User: Two sequences to start from. The target is a DUF192 domain-containing protein from an Actinomycetes bacterium, possibly one domain of a longer chain: MTPSVVLEPGGVVLATRVRRARTLRERTRGLVGAPELVPGECLWIERPAHSLPGDAVHTFGMRYAVDVLFCDRDGGVRHVIHGLRPGRVSRFVPGARYVLELPAGTLDNDLAPGGRIIID
The binder is a nanobody of 125 residues: QVQLQESGGGLVQAGGSLRLSCAASGRTDSIFAMGWFRQAPGKEREFVATILWNGGSTYYTDSVKGRFTISRDNAKNTVYLQMNSLKPDDTAVYYCAARAYGGGRVSEPEKYNYWGQGTQVTVSS

Modelled complex:
């Protein structure tokens, strides 16, 4: 049996495989130079407690779009980007402690802030 | 490669209780959710309840909340559905289902990879 990353409410399974970005270099690079995410995978990026504007998510050097969730430390979804294309920079999201990057199209198009991520 | 065996169905009077069991066997290492669906004659298969395996989060369809409880025994690879305060509208064949991969809602039957053969639950007035 395996763990899962789930969006509440409604039990929306987002991933059952998690790549983690733990070191400063990993957090800065994100998915650049890594294999493309497949369905059922996500990249989980932990952010410092006092993030700076330079901590915005970027896709420079990537070849594919991703869905992005910005979450507070309790898993609350603060901001959603659907299909962030290569060569873009997200806005700064104050209070975000975790960023999840998923294959583009993983998130429902009408998803809005207010849900919560759990790891089951 | 995964087999699901239901048990515990039967005939019960309205207001009564039943407990369903579903044992999983085979290559279960990738299963992350197990649950129950039901199908009454002439109706589509309906989500009832699911439990996520690792942390035990539970999900229910609205019509059974407060009456049904899903639980698991990790050592036995078994899920249970405790059904209390049964109503005639709960009459159906109950299917155990297990899910190995793929995203989407736990309530979507097309996302479940493995299915049991079903057990009949009949609730009489």
How does this starting design sit?

Model: It lays CDR2 and CDR3 across an edge of the target, with CDR1 helping. Numbers here simply count along each chain, not by an antibody scheme. In CDR2, the binder's L52 rests against the target's V6 and D120, W53 meets M1, and Y59 hydrogen-bonds to E8 while covering G10 and G11. The stretch N54 to S57 hydrogen-bonds to D120, largely through its backbone. In CDR3, G104 and V106 pair backbone to backbone with V13 and G11, and R105 forms a salt bridge with D108. F32 in CDR1 touches V13 and T16. All of this is modelled: nobody has made or tested any of these binders, and both the structures and the effects on binding are computed.

User: Take Y112M first, near the end of CDR3. What does it do?

Model: Predicted affinity increases, so Y112M joins the parent. The contacts don't explain why. Neither the tyrosine nor the methionine has a lasting contact with the target, and the model even loses S57's hydrogen bonds to D120 and R105's salt bridge with D108. The gain is best recorded without a reason.

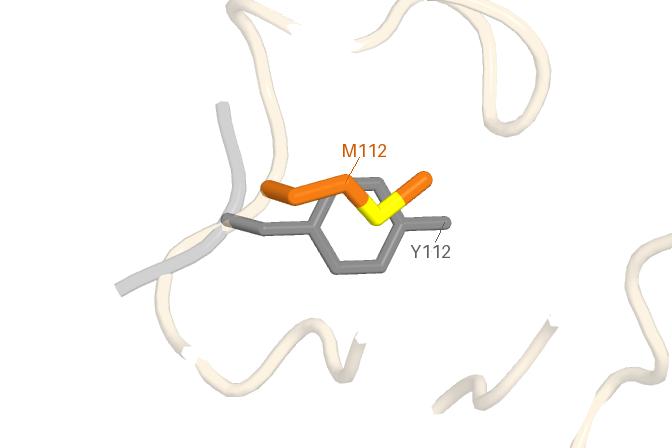
Close-up of Y112M, with the old side chain gray, the new one orange and the target blue; no target residue is close enough to be drawn. Only one of the repeated predictions is pictured each time, with dashes for its possible hydrogen bonds; the discussion ignores those that don't recur across predictions.

User: Next is L52R, in the middle of CDR2.

Model: The calculation strongly disfavors it, and the parent stays as it was. L52 lies against V6 and D120 of the target. With arginine there, the model no longer settles on a trustworthy placement, so no new contacts can be read. Probably a long, charged side chain is a poor substitute for leucine beside V6, even with the acidic D120 nearby.

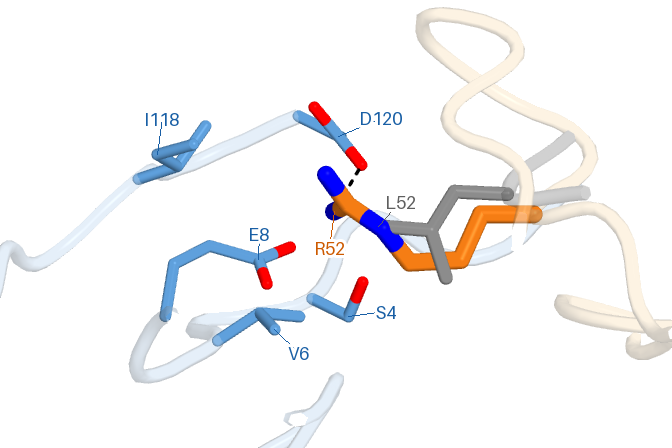
Close-up of L52R, with the target's S4, V6, E8, I118 and D120.

User: What about L52F/N54E, two CDR2 edits together?

Model: Predicted affinity falls steeply, and neither edit is kept. In the parent, L52 touches V6 and D120, while N54 hydrogen-bonds to the backbone of T2 and D120 through its side chain and to D120 through its own backbone. The variant has no reliable pose. Glutamate would bring negative charge towards D120, a plausible part of the trouble, but the pair can't be separated.

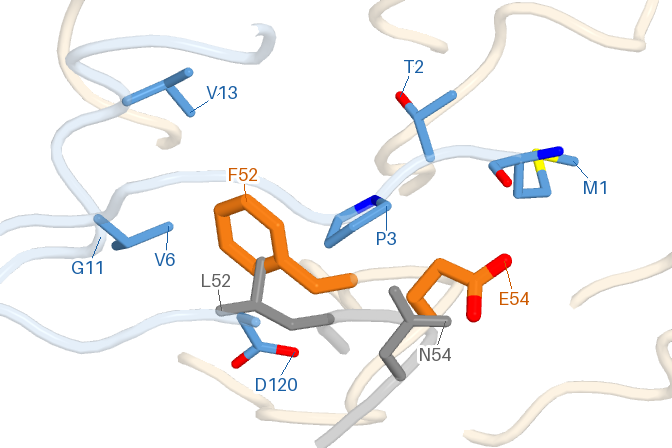
Close-up of L52F/N54E, with the target's M1, T2, P3, V6, G11, V13 and D120.

User: Then T28V/G104V, one edit in CDR1 and one in CDR3.

Model: This variant is disfavored, though less severely, and the parent is unchanged. T28 only grazes M1, and V28 has no lasting contact. G104 gives up its backbone pairing with V13, leaving V104 with light touches around G10 to V13 and D108. The binder also shifts: L52 reaches V13 and N54 bonds to S4, but N54 loses its backbone bond to D120. The lost pairing at 104 may matter, though the two edits are not tested apart here.

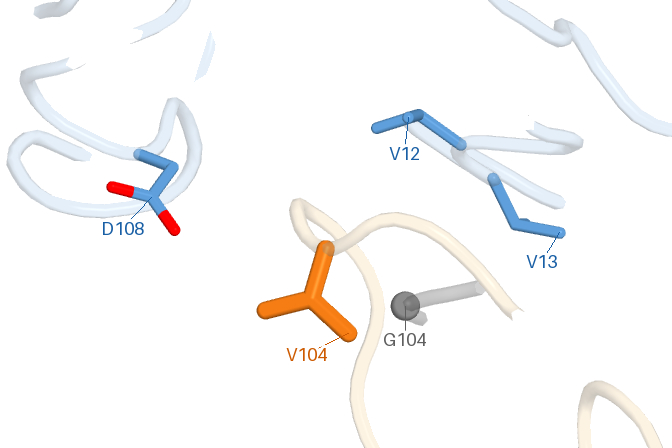
Close-up of G104V from the T28V/G104V variant, with the target's V12, V13 and D108.

User: Now G102Y/P109I, both in CDR3.

Model: Predicted affinity rises, and both edits enter the parent. G102 merely brushes V13. Y102 lies over V13, A15, T16, P39 and G40 and hydrogen-bonds to T16, whereas residue 109 has no lasting contact before or after. The pose moves too: L52 gains V13 and S57 bonds to D120 again, while G104 loses its pairing with V13. The large new tyrosine surface is a likely reason, but this variant alone can't divide the credit.

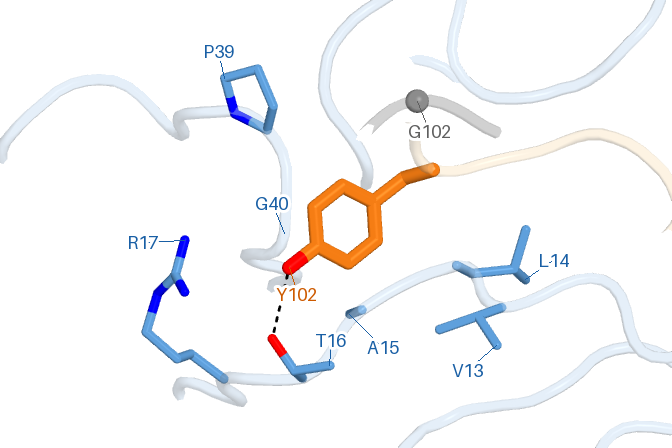
Close-up of G102Y, the old binder laid onto the new pose, with the target's V13, L14, A15, T16, R17, P39 and G40.

User: Position 102 again: Y102Q.

Model: Predicted affinity drops by a large margin, so the parent keeps Y102. The tyrosine's broad contact from V13 to G40 and its hydrogen bond to T16 have no dependable replacement, because the variant's pose is uncertain. Glutamine can hydrogen-bond but has no aromatic ring, which suggests that polarity alone is not enough here.

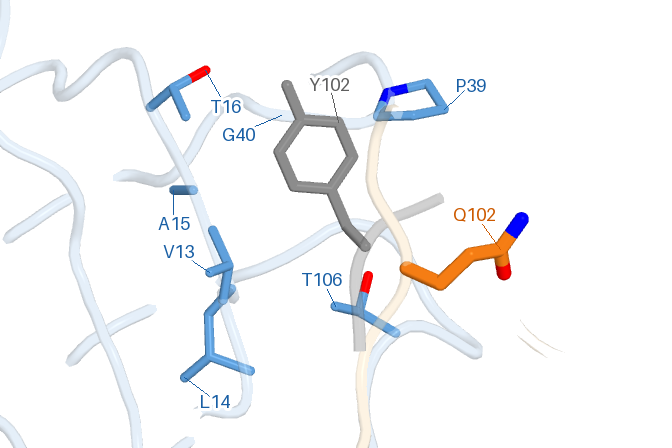
Close-up of Y102Q, the variant laid onto the earlier design's pose, with the target's V13, L14, A15, T16, P39, G40 and T106.

User: And V106P, further along CDR3?

Model: It is heavily disfavored by the calculation, and V106 stays. In the parent, V106 pairs backbone to backbone with G10 and its side chain covers G11. P106 still covers G11 but loses the pairing. R105 also leaves G10, and the binder's K111 loses a salt bridge with D108. Proline has no backbone N–H and a stiffer backbone, which fits the lost pairing.

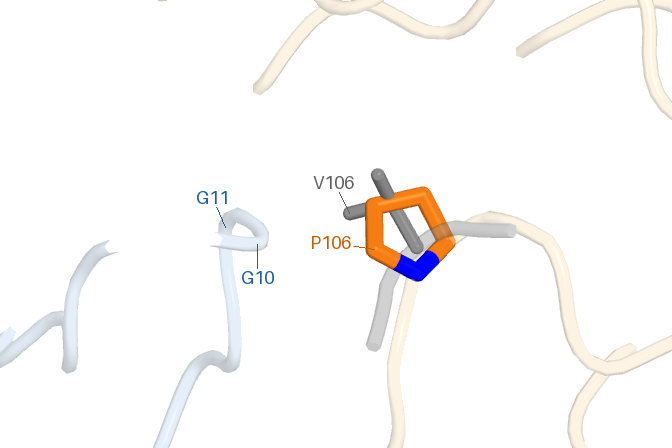
Close-up of V106P, with the target's G10 and G11.

User: Y102G would put the starting residue back at 102 while leaving I109 in place. How does that fare?

Model: Much worse than the parent, in predicted affinity, so Y102 remains. G102 grazes V13 and nothing more. The binder moves, and D29 and I31 in CDR1 pick up contacts with M1 and T2, while L52 loses V13 and N54 loses M1 and T2. Because only residue 102 changes, this variant isolates the tyrosine: the model depends on it, probably for the surface that glycine can't supply.

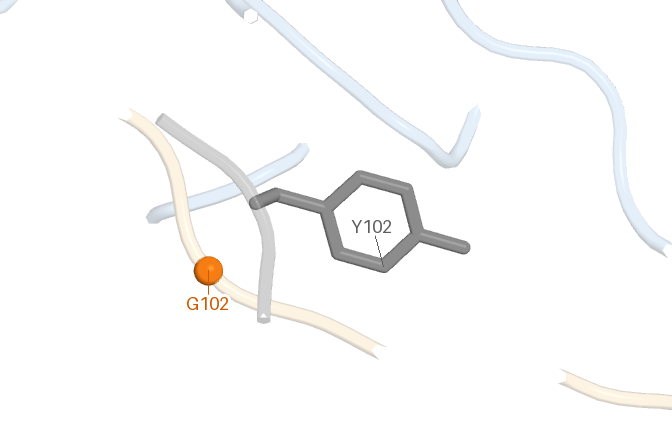
Close-up of Y102G, the old binder laid onto the new pose; no target residue is close enough to be drawn.

User: Y59F, at the far side of CDR2, removes a single hydroxyl. What then?

Model: Predicted affinity decreases, and Y59 is retained. Y59 hydrogen-bonds to E8 and lies against E8 and G11. F59 keeps only G11, and L52 loses its contact with V6 as well. Since phenylalanine keeps the ring but not the hydroxyl, the missing bond to E8 is the likeliest cost.

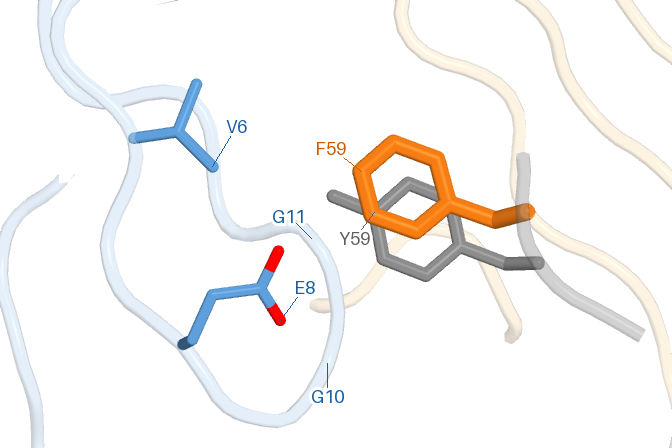
Close-up of Y59F, with the target's V6, E8, G10 and G11.

User: L52Y/S57K, both in CDR2?

Model: The calculation disfavors this pair by a wide margin, and the parent holds. L52 nestles against V6, V13 and D120, and S57 hydrogen-bonds to D120. Neither Y52 nor K57 comes with a pose worth interpreting. Lysine's charge is opposite to D120's, yet that doesn't rescue the variant; both new side chains are larger, so crowding is possible, but the blame can't be assigned.

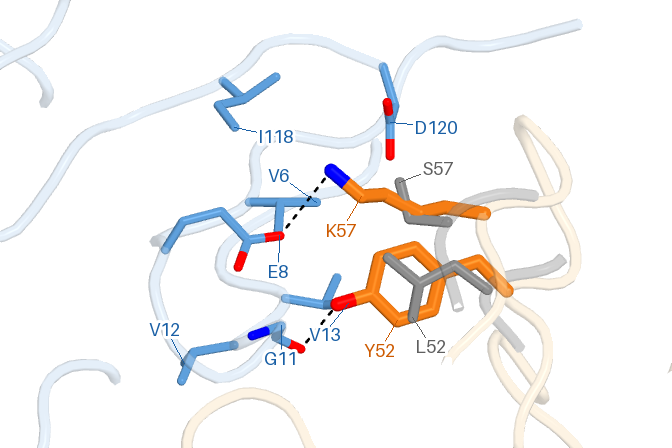
Close-up of L52Y/S57K, with the target's V6, E8, G11, V12, V13, I118 and D120.

User: F32D/G103K pairs a CDR1 edit with a CDR3 edit.

Model: Predicted affinity plunges, and both parent residues stay. F32 leans on V13, and G103 pairs with V13 backbone to backbone. The variant's placement can't be trusted. An acidic side chain is a poor partner for a valine, which may be part of the reason, but the effect of K103 can't be told apart from that of D32.

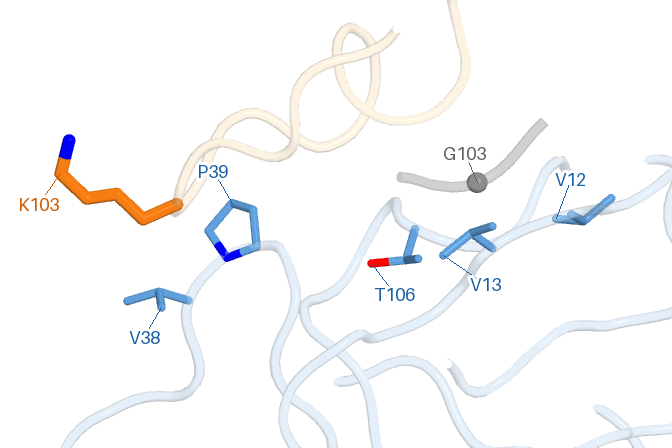
Close-up of G103K from the F32D/G103K variant, laid onto the earlier design's pose, with the target's V12, V13, V38, P39 and T106.

User: What happens with L52N/Y102K?

Model: A large fall in predicted affinity, so neither edit is adopted. L52 supplies greasy contact with V6 and V13, and Y102 covers V13 to G40. With both replaced by polar side chains, the model finds no dependable pose. Losing nonpolar and aromatic surface together is a reasonable explanation, without saying which loss counts more.

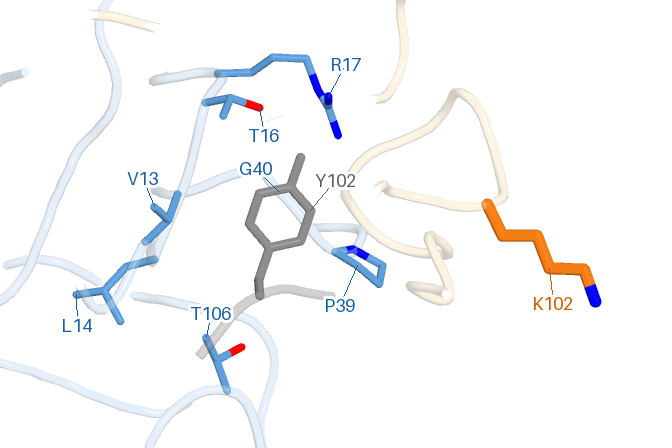
Close-up of Y102K from the L52N/Y102K variant, laid onto the earlier design's pose, with the target's V13, L14, T16, R17, P39, G40 and T106.

User: G55E/G104I replaces two glycines, one in CDR2 and one in CDR3.

Model: It is strongly disfavored, and both glycines remain in the parent. G55 hydrogen-bonds to D120 through its backbone, while G104 lightly touches G11, V12 and D108. The variant gives no clear view of its replacement contacts. Glutamate near D120 would set like charges close together, a possible cause, but I104 arrives at the same time.

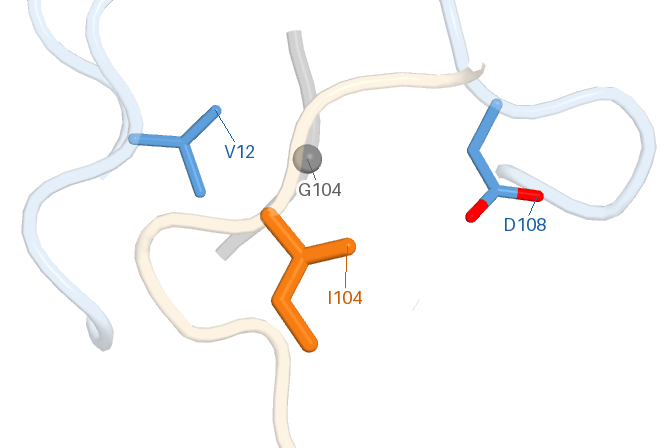
Close-up of G104I from the G55E/G104I variant, with the target's V12 and D108.

User: F32I, back in CDR1?

Model: Predicted affinity rises, and I32 becomes part of the parent. The contacts give little explanation: F32 rests on V13, and so does I32. A smaller aliphatic side chain may simply fit better beside valine, but that is a guess.

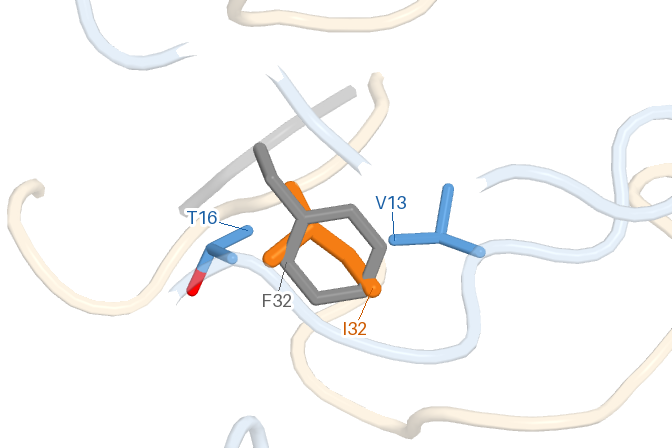
Close-up of F32I, with the target's V13 and T16.

User: Now four edits at once: G56R/Y101T/G104V/R105L.

Model: The calculation favors the set, and all four are carried forward. R56 skims D120 much as G56 does, and residue 101 has no lasting contact either way. V104 stays lightly placed near G11, V12 and V13. The clearest change is at 105: arginine touches V12 and has a salt bridge with D110, whereas leucine covers G10, V12 and L111. Y102 also gains L14, and the binder's E108 no longer sits near the target's like-charged D108, though N54 loses S4 and Y59 loses G10. Swapping a salt bridge for nonpolar contact may help, but no single edit earns the credit.

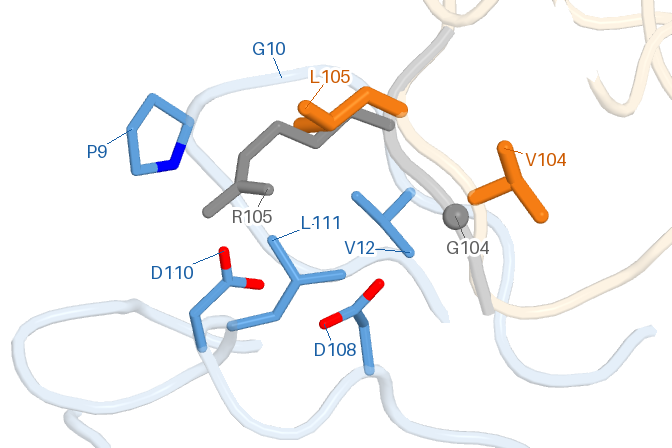
Close-up of G104V and R105L from the G56R/Y101T/G104V/R105L variant, with the target's P9, G10, V12, D108, D110 and L111.

User: Y102L keeps a nonpolar side chain at 102. Is that enough?

Model: No, predicted affinity falls, and Y102 stays in the parent. L102 holds on to V13 but gives up L14, A15, T16, P39 and G40, along with the hydrogen bond to T16. Leucine is nonpolar but has neither ring nor hydroxyl, so this spot seems to want both the breadth and the polar tip of tyrosine.

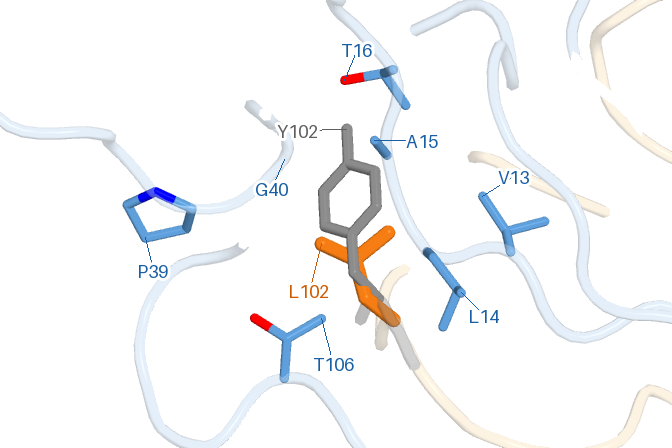
Close-up of Y102L, with the target's V13, L14, A15, T16, P39, G40 and T106.

User: And L105I?

Model: Predicted affinity is essentially unchanged, so the parent keeps L105. I105 touches G10 but not V12 or L111, yet the calculation registers no real cost. The two side chains are equally greasy and alike in size, which may be why they are nearly interchangeable.

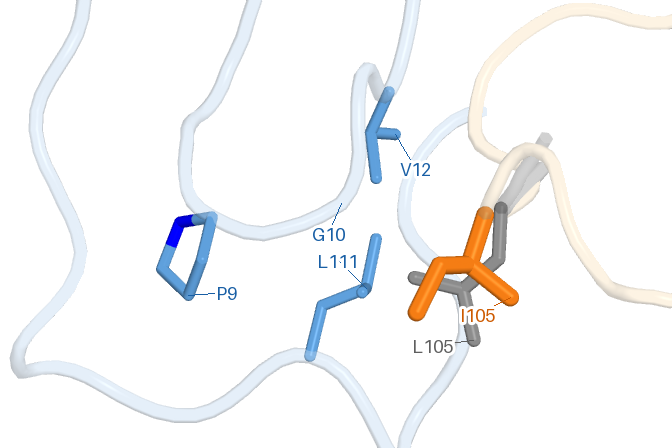
Close-up of L105I, with the target's P9, G10, V12 and L111.

User: Which design comes out best overall, and how does it sit?

Model: The best is the parent as it now stands, carrying Y112M, G102Y, P109I, F32I, G56R, Y101T, G104V and R105L. Its predicted affinity is far above the starting design's, and its modelled pose is confident. Y102 spans V13 to G40, L105 covers G10, V12 and L111, and G103 and V106 pair with the backbone of V13 and G10. In CDR2, L52 meets V6 and V13, S57 bonds to D120, and Y59 bonds to E8. The full sequence of the best design: QVQLQESGGGLVQAGGSLRLSCAASGRTDSIIAMGWFRQAPGKEREFVATILWNGRSTYYTDSVKGRFTISRDNAKNTVYLQMNSLKPDDTAVYYCAARATYGVLVSEIEKMNYWGQGTQVTVSS

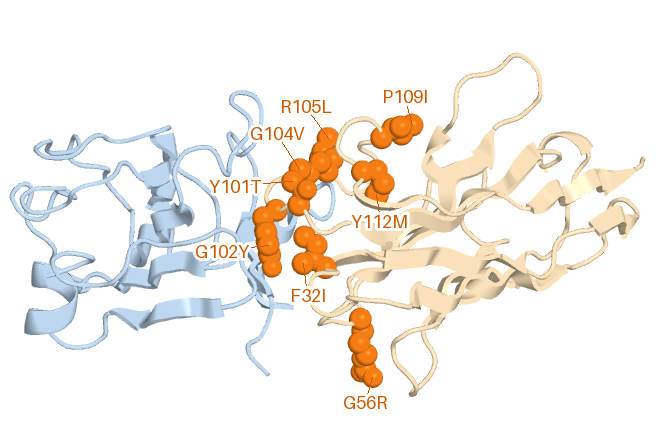
The whole final complex, target pale blue and binder pale orange, with the side chains that differ from the start as orange spheres.

User: So what does this target want from a binder?

Model: The predictions favor a tyrosine at 102 above all. It lies across V13 to G40 and bonds to T16, and glutamine, glycine and leucine each do worse there on their own. At 52 they favor leucine against V6 and V13. Arginine alone is heavily disfavored, while phenylalanine, tyrosine and asparagine fail only in pairs, so their own effects are less certain. At 59, tyrosine is preferred for its hydroxyl, which reaches E8.

In CDR3, the backbone matters as much as the side chains. Position 106 should stay free to pair with G10, so proline is best avoided, and glycine at 103 pairs with V13. Position 105 accepts leucine or isoleucine about equally; the move away from arginine is favored only within a group of edits. At 32, isoleucine is preferred to phenylalanine beside V13.

Around D120, the modelled interface relies on small or polar CDR2 residues, such as S57. Glutamate at 54 or 55 looks unwise near that acid, and lysine at 57 brings no visible benefit, but each was tried only alongside another edit. The gain from Y112M has no explanation in the contacts, so it offers no general rule.